This chapter section follows a minibinder of 77 residues designed against the Peptidase A2 domain-containing protein of Terrabacteria group bacterium ANGP1, a member of a family of aspartic peptidases. The target sequence, which may be one domain of the full protein, is MPRYRYGRQHTPPAPVLPVRVGRPGAAPEIFFSALVDTGADISVLPLGLPAQLHLPAVGRLTVVGVEGPPRSLPLYAVEVSVNGYRVIARAVSLGTTPLIGRELINKMLMRFDGPKALLEVSFP
The starting design, and the first parent, is MSRILARDDDGFVTRLNIRKDGREYDVVSDENLPEPRMELADGTFVPMLRQRGDTLTLTLDTGETVVFDLRDYPEAN

Predicted starting complex, target first:
């Protein structure tokens, strides 16, 4: 099972996954690390990515955070590559930390080893 | 010396070591490896990179973007 070190860009270190993303049907163009967040319904892309990649809008989603009013945001389809496995995910784009949400998490088998700061991932 | 050290099967650069404008960029952006090297020697973090054709753009946590023309650098073998 592939292993990924927790990201030290977070305090305390957090389970992150390196991903490549692109427009569905195109080669992935953008690489970043995203926080694995079981509290998020769907994934979150870096701000501006949908315009950069010309991602198709597939709906709208109302996002409710800890602070501020609820916001209606475009929902995009994006192709995501994780450890060489490619899937289509749904995501919004925000200026917050990039997230891997439950829609995508639920396609994986994950093992969080907190004491070793390791995340193990496989696609059944 | 400045060079492109690895690419994946799609031609995406997964490792480089390039010196540009007095700064060394030693970056590992391979999604198959357990820990990307996305922190520069001076402590600057590189949260994101984009490759489109021969243009590679790094986004630094300082807000700065750094653009490489990949044609300017030799490939390692």

The starting design lays a long, loop-rich stretch and one strand across the target. At one end, the binder's Asp8 and Asp10 form salt bridges with the target's Arg20, and Asp10 also reaches Arg86. Phe12, Ser29, Pro36 and Met38 gather around the target's Phe31. Glu31 pairs with Arg20 and hydrogen-bonds to Ser81 and to the backbone of Gly84, while its own backbone bonds to Tyr4. Glu35 forms a salt bridge with Arg5, and Phe45 rests on Gln9. The binder's strand, from Met48 to Gln51, runs beside the target's Glu29 to Phe31 through backbone hydrogen bonds, and Arg50 adds a salt bridge with Glu29.

The structures are models, and each effect on binding is likewise a computed judgement, drawn from how a structure prediction model rated the interface; nothing here is measured, and whether any design really binds is unknown. Each candidate is built on the current parent and replaces it only if predicted to bind better.

Introduce Leu33Ala and the binder ends up a far weaker one, by prediction. Leu33 sits in the loop and makes only light contact with the target's Tyr4 and Pro18; Ala33 keeps just a trace of the Tyr4 contact. The modelled pose also shifts, and Glu31 loses its packing on Arg20 while Asn32 loses its hydrogen bond to the backbone of Gly84. The smaller side chain probably gives up hydrophobic contact that helps hold this loop in place.

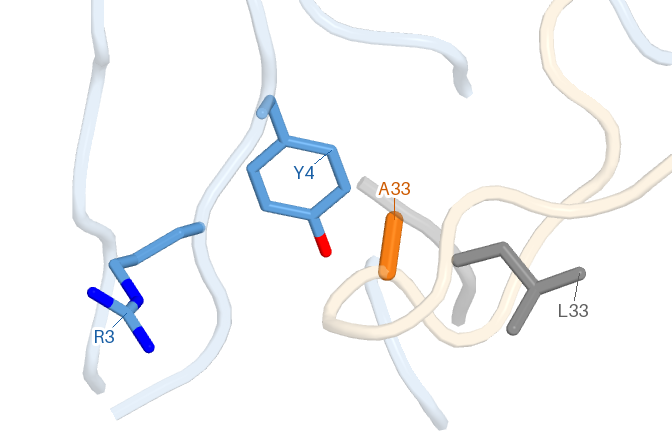
Leu33Ala beside the target's Arg3 and Tyr4, with the old side chain in gray, the new one in orange and target residues in blue. These views use one predicted model apiece and draw its polar contacts as dashes; the description keeps to bonds found in a majority of the models.

For the substitution Phe45Trp, the predicted binding is improved relative to the parent. Phe45 lies in a loop against the target's Gln9, and Trp45 packs on the same residue. The kind of contact is unchanged, so the gain plausibly comes from the larger aromatic surface that tryptophan offers. Trp45 is carried forward in the new parent.

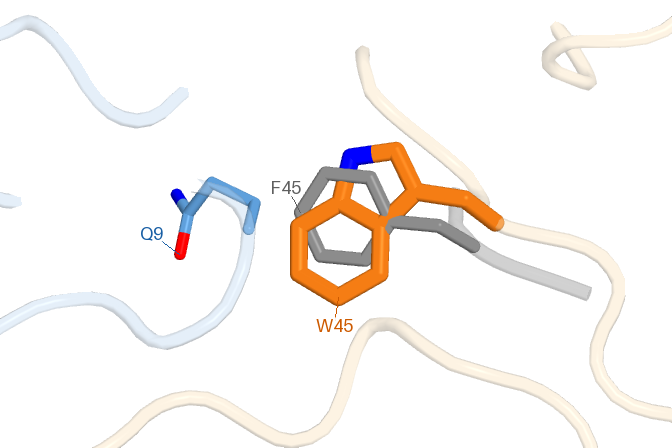
Phe45Trp beside the target's Gln9.

Grafting Asp30Ser onto the parent is predicted to loosen its grip on the target severely. Asp30 is a loop residue that only grazes the target's Phe31. Ser30 touches Phe31 just as lightly and adds slight contacts with Pro18 and Arg20. The substitution removes a negative charge, but the contacts do not explain so large a loss.

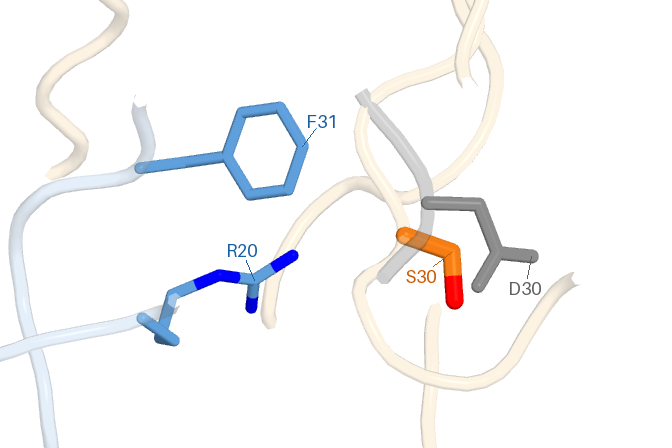
Asp30Ser beside the target's Arg20 and Phe31.

Against the parent, Glu31Asp likely loses on binding. In the parent, Glu31 forms a salt bridge with Arg20, hydrogen-bonds to Ser81 and to the backbones of Asn83 and Gly84, and packs on Arg20, Ser81 and Asn83. Asp31 keeps the salt bridge, the bond to the Asn83 backbone and its own backbone's bond to Tyr4. It gains packing on Pro18 but loses the rest. Aspartate has the same charge on a shorter side chain, which probably cannot serve all of these partners at once.

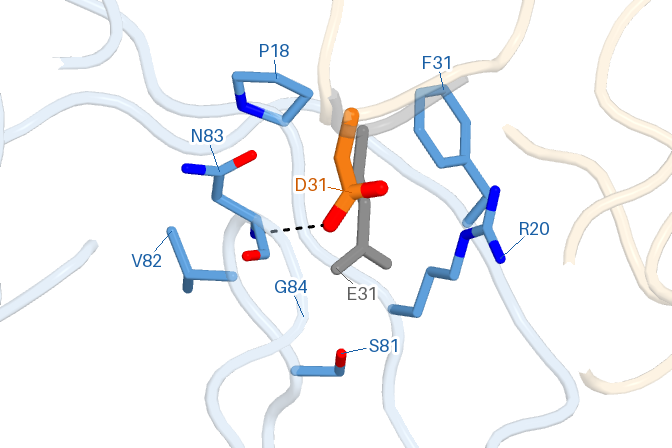
Glu31Asp among the target's Pro18, Arg20, Phe31, Ser81, Val82, Asn83 and Gly84.

The double variant Asp8Pro with Asp10Asn is predicted to show far weaker binding than the parent. Asp8 bridges to the target's Arg20 and Asp10 to Arg86, both from a loop. Pro8 and Asn10 make no steady contact with the target, and Glu31 also loses its packing on Asn83. Both replacements are uncharged, so the lost attraction to two arginines is a likely cause, though the pair cannot show which position matters more.

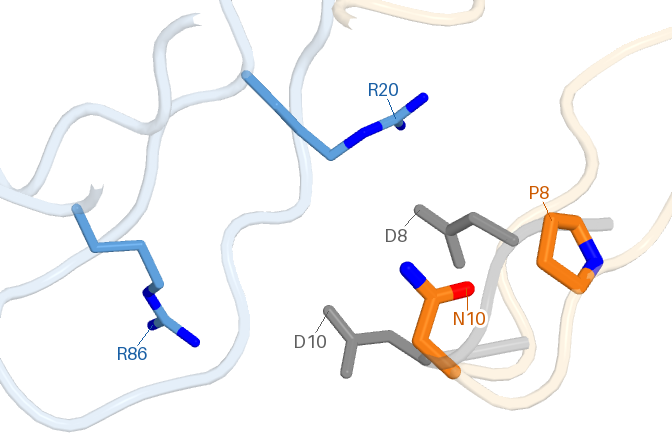
Asp8Pro and Asp10Asn beside the target's Arg20 and Arg86.

Put Asn32Pro into the parent and the binder is predicted to end up far weaker. Asn32 packs on the target's Asn83 from the loop, whereas Pro32 only brushes Arg3 and Tyr4. Its neighbor Glu31 loses its backbone hydrogen bond to Tyr4, its packing on Arg20 and its bond to Ser81. Proline's rigid ring probably disturbs the loop that positions Glu31.

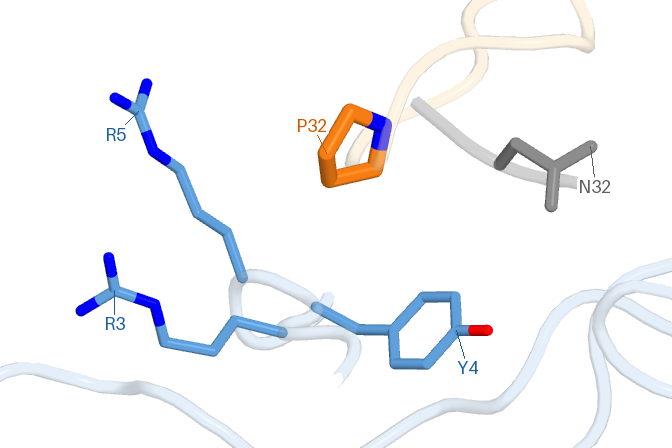
Asn32Pro near the target's Arg3, Tyr4 and Arg5, with the old binder laid onto the new pose.

For the substitution Ser29Ile, the predicted binding is greatly weakened relative to the parent. Ser29 is a small loop residue packed against the target's Phe31. With Ile29, the model does not settle on a reliable placement, so the contacts cannot be compared. A bulky side chain may simply be too large for this spot.

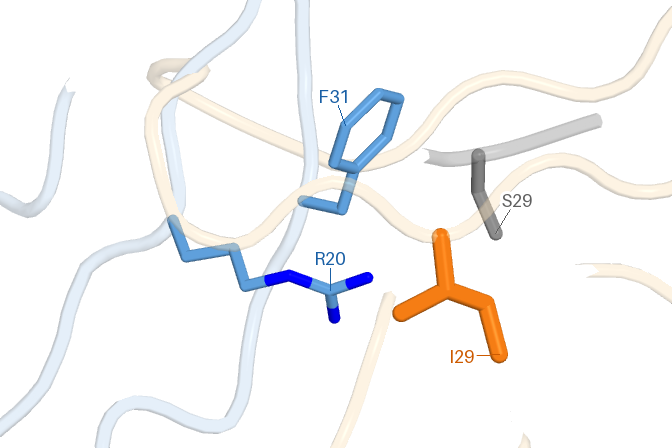
Ser29Ile near the target's Arg20 and Phe31, with the variant laid onto the earlier design's pose.

Grafting Glu31Val and Pro34Val together onto the parent is predicted to loosen its grip on the target. Val31 keeps the backbone hydrogen bond to Tyr4 and packs on Pro18, Val19 and Phe31, but the salt bridge with Arg20 and the side-chain hydrogen bonds are gone. Val34 retains the backbone pairing with Arg5 and adds packing on Arg3 and Tyr4. The lost charge and hydrogen bonds at position 31 are a plausible cause, but the pair does not isolate it.

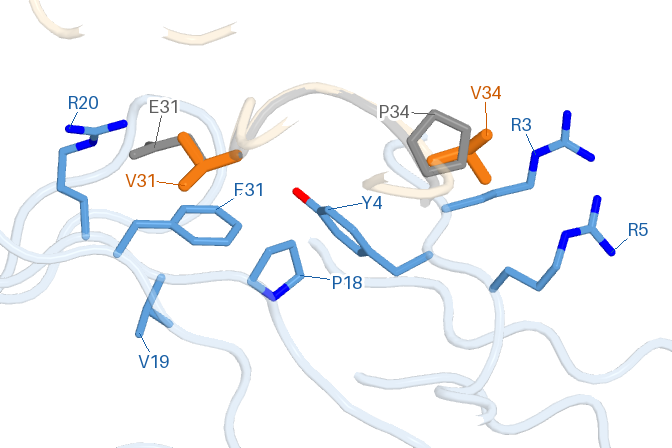
Glu31Val and Pro34Val among the target's Arg3, Tyr4, Arg5, Pro18, Val19, Arg20 and Phe31.

Against the parent, Asn32His likely wins on binding. Asn32 packs on the target's Asn83; His32 keeps that packing and adds a side-chain hydrogen bond to the Asn83 backbone. Elsewhere, the binder's Glu35 gains a salt bridge with Arg8. A larger, still polar side chain seems to suit this position. His32 joins Trp45 in the new parent.

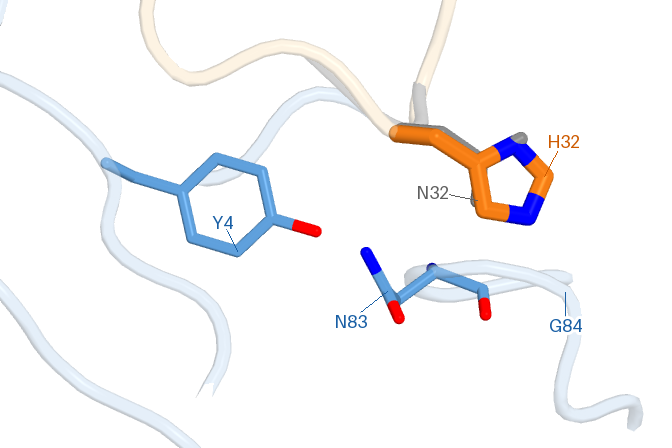
Asn32His beside the target's Tyr4, Asn83 and Gly84.

The variant combining Ser29Ala with Pro47Leu is predicted to show stronger binding than the parent. Ala29 still packs on the target's Phe31. At the start of the strand, Pro47 grazes Phe31, Phe32 and Ser33, while Leu47 grazes Gln9, Phe31 and Phe32. Nearby, Trp45 now packs on Arg8, Met48 on Phe32, and the binder's Arg52 forms a salt bridge with Glu29. Both replacements are nonpolar, which fits the phenylalanines they face, but the gain cannot be assigned to either one. Both enter the parent.

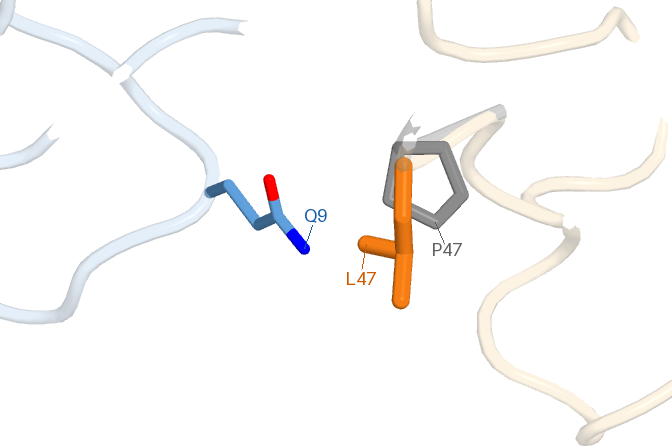
Pro47Leu beside the target's Gln9.

Introduce Glu39Val and the binder is predicted to bind about as well as the parent. Glu39 reaches from the loop to form a salt bridge with the target's Arg8; Val39 has no steady contact. Phe12 gains packing on Ile30 and Pro36 on Pro18, which may offset the lost charge pair.

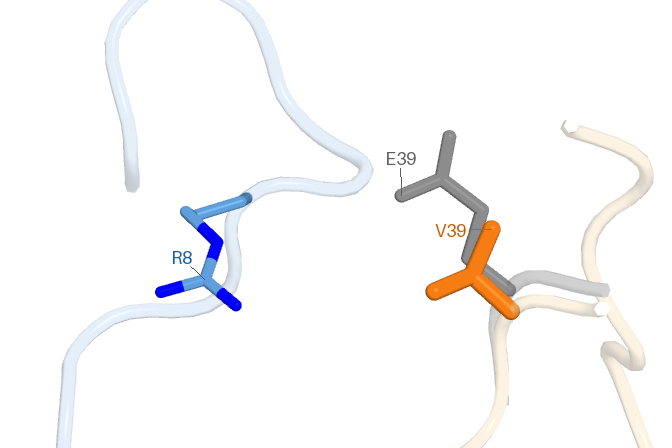
Glu39Val beside the target's Arg8.

For the substitution Arg50His, the predicted binding is about unchanged relative to the parent. Strand residue Arg50 bridges to the target's Glu29, packs on Ile30 and hydrogen-bonds to both the side chain and the backbone of Gln52. His50 drops the Gln52 bonds but hydrogen-bonds to Glu29 and packs on Glu29 and Ile30. Retaining a polar link to Glu29 may be enough here, with the binder's Arg52 also engaging that residue.

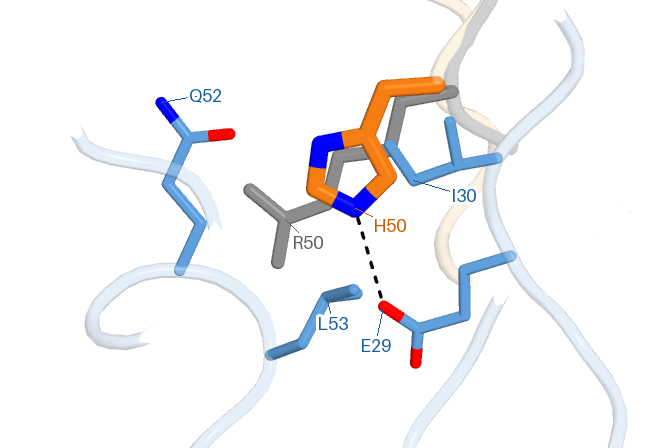
Arg50His beside the target's Glu29, Ile30, Gln52 and Leu53.

Grafting Pro34Ala onto the parent is predicted to leave its grip on the target about the same. Pro34 contributes a backbone-to-backbone hydrogen bond with the target's Arg5, and Ala34 preserves it. Since that contact belongs to the backbone, the side chain probably matters little. Glu31 does lose its bond to the Asn83 backbone, while Pro36 gains packing on Pro18.

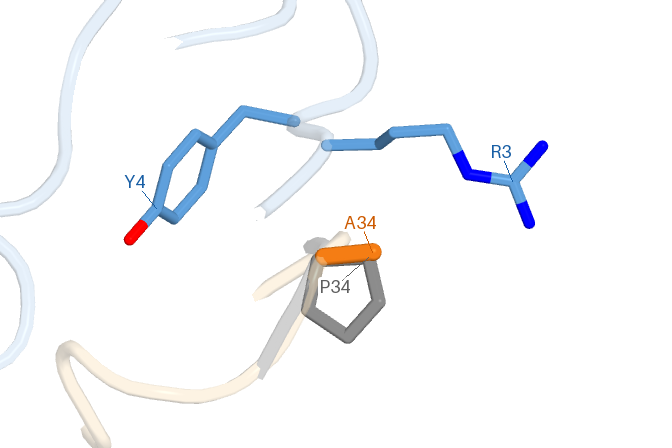
Pro34Ala beside the target's Arg3 and Tyr4.

Against the parent, Met38Gln likely comes out about even on binding. Loop residue Met38 packs on the target's Phe31; Gln38 gives that up for a hydrogen bond to Ser33. One polar contact appears to stand in for one hydrophobic contact.

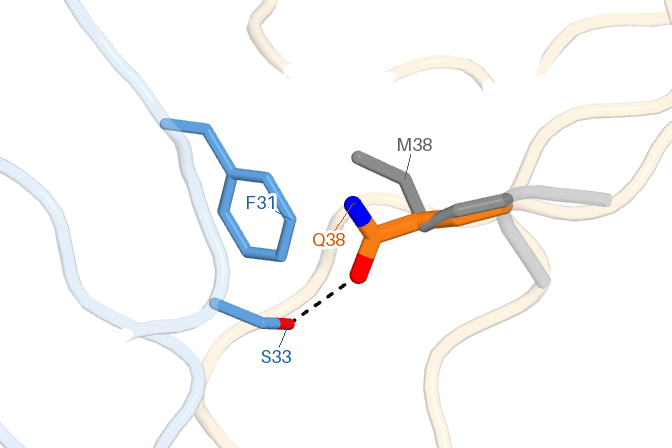
Met38Gln beside the target's Phe31 and Ser33.

The Leu49Lys variant is predicted to show weaker binding than the parent. Leu49 lies in the strand, packs on the target's Phe31 and pairs with it backbone to backbone. Lys49 retains both contacts, and Glu31 even gains a salt bridge with Arg20, but Met48 no longer packs on the target's Leu49. The likeliest cost is placing a positive charge against a greasy aromatic surface.

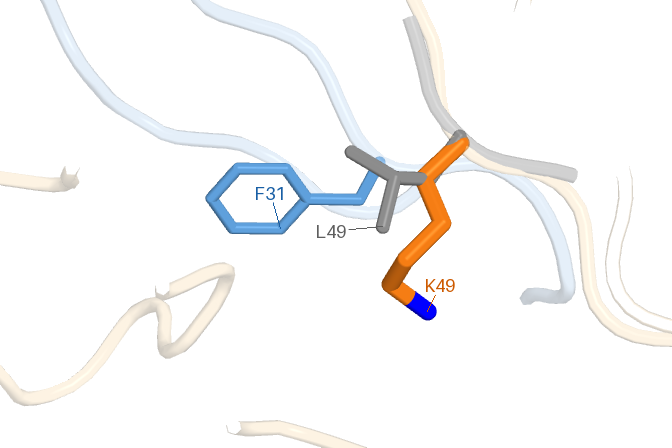
Leu49Lys beside the target's Phe31.

Introduce Leu47Met and the binder is predicted to end up about level with the parent. Leu47 touches Gln9, Phe31 and Phe32 lightly, and Met47 touches the two phenylalanines just as lightly. The two side chains are both hydrophobic and similar in size, which fits the small effect.

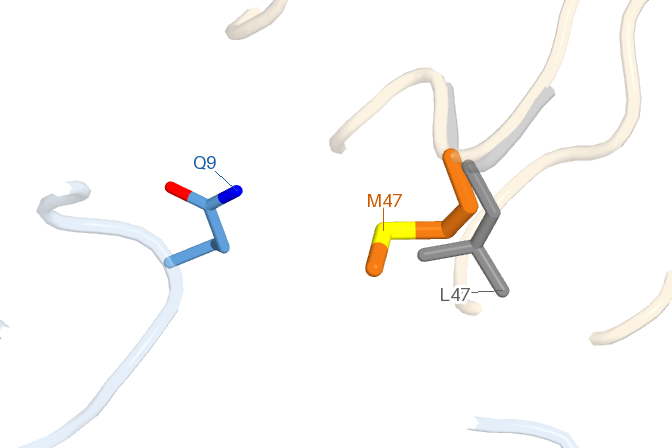
Leu47Met beside the target's Gln9.

For the substitution Arg50Lys, the predicted binding is again about unchanged relative to the parent. Lys50 still packs on the target's Ile30 but loses the salt bridge with Glu29 and the hydrogen bonds to Gln52. As with His50, the binder's Arg52 remains near Glu29 and may cover for the loss.

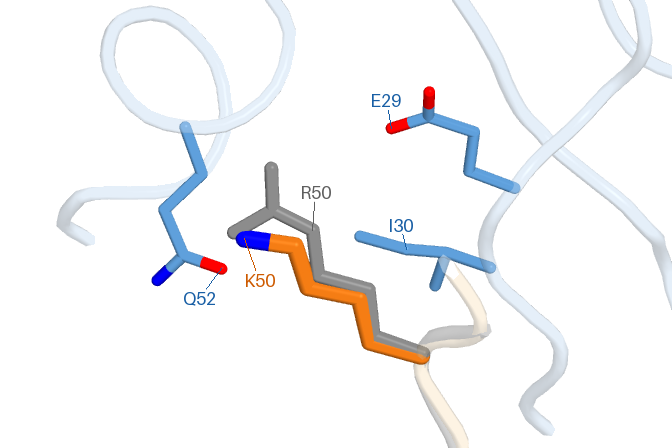
Arg50Lys beside the target's Glu29, Ile30 and Gln52.

Grafting Ala29Gly onto the parent is predicted to leave its grip on the target about the same. Ala29 packs on the target's Phe31, while Gly29 only skims it. Phe12 gains packing on Ile30 and Glu31 on Arg20, which may compensate for the missing methyl group.

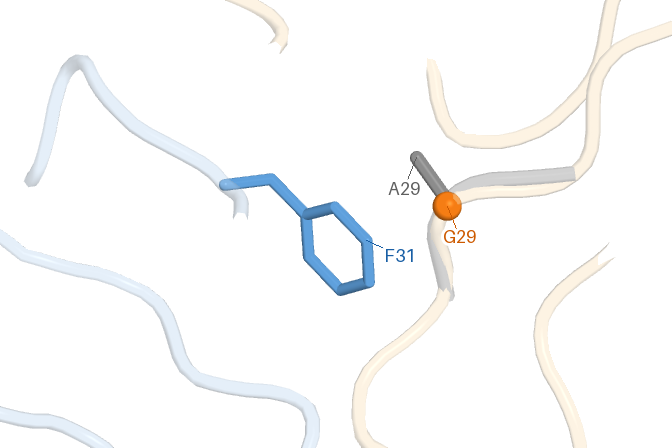
Ala29Gly beside the target's Phe31.

The best design overall is therefore the parent carrying Phe45Trp, Asn32His, Ser29Ala and Pro47Leu, predicted to bind far better than the starting design: MSRILARDDDGFVTRLNIRKDGREYDVVADEHLPEPRMELADGTWVLMLRQRGDTLTLTLDTGETVVFDLRDYPEAN

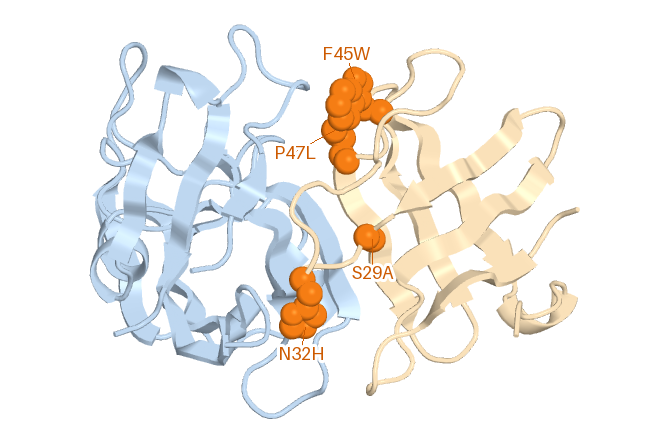
The whole final complex, with the target in pale blue, the binder in pale orange and the side chains that differ from the start as orange spheres.

Taken together, the predictions favor a binder that meets this target's arginines with acids and its Phe31 surface with mostly nonpolar side chains. Glutamate at position 31 looks central: the shorter aspartate is predicted to do worse, as is valine, though valine was tried only alongside a second change. Acids at positions 8 and 10 appear valuable as a pair, facing Arg20 and Arg86. Asp30 and Leu33 are also best kept, although the contacts do not say why Asp30 matters.

Position 32 favors histidine over asparagine and disfavors proline. Position 45 favors a broad aromatic side chain near Gln9. Position 29 wants something small, with alanine and glycine about equal and isoleucine strongly disfavored. Position 47 accepts leucine or methionine, but the advantage of leucine over proline is unproven because it arrived together with Ser29Ala. Position 49 should stay hydrophobic, without a positive charge.

Other positions leave room to vary. Arginine, histidine and lysine are predicted to perform alike at position 50, as do proline and alanine at 34, methionine and glutamine at 38, and glutamate and valine at 39. A salt bridge in a model is thus not always essential. What the predictions most clearly advise against is shortening Glu31, neutralizing the acids at 8 and 10 together, crowding position 29 and stiffening the loop at position 32.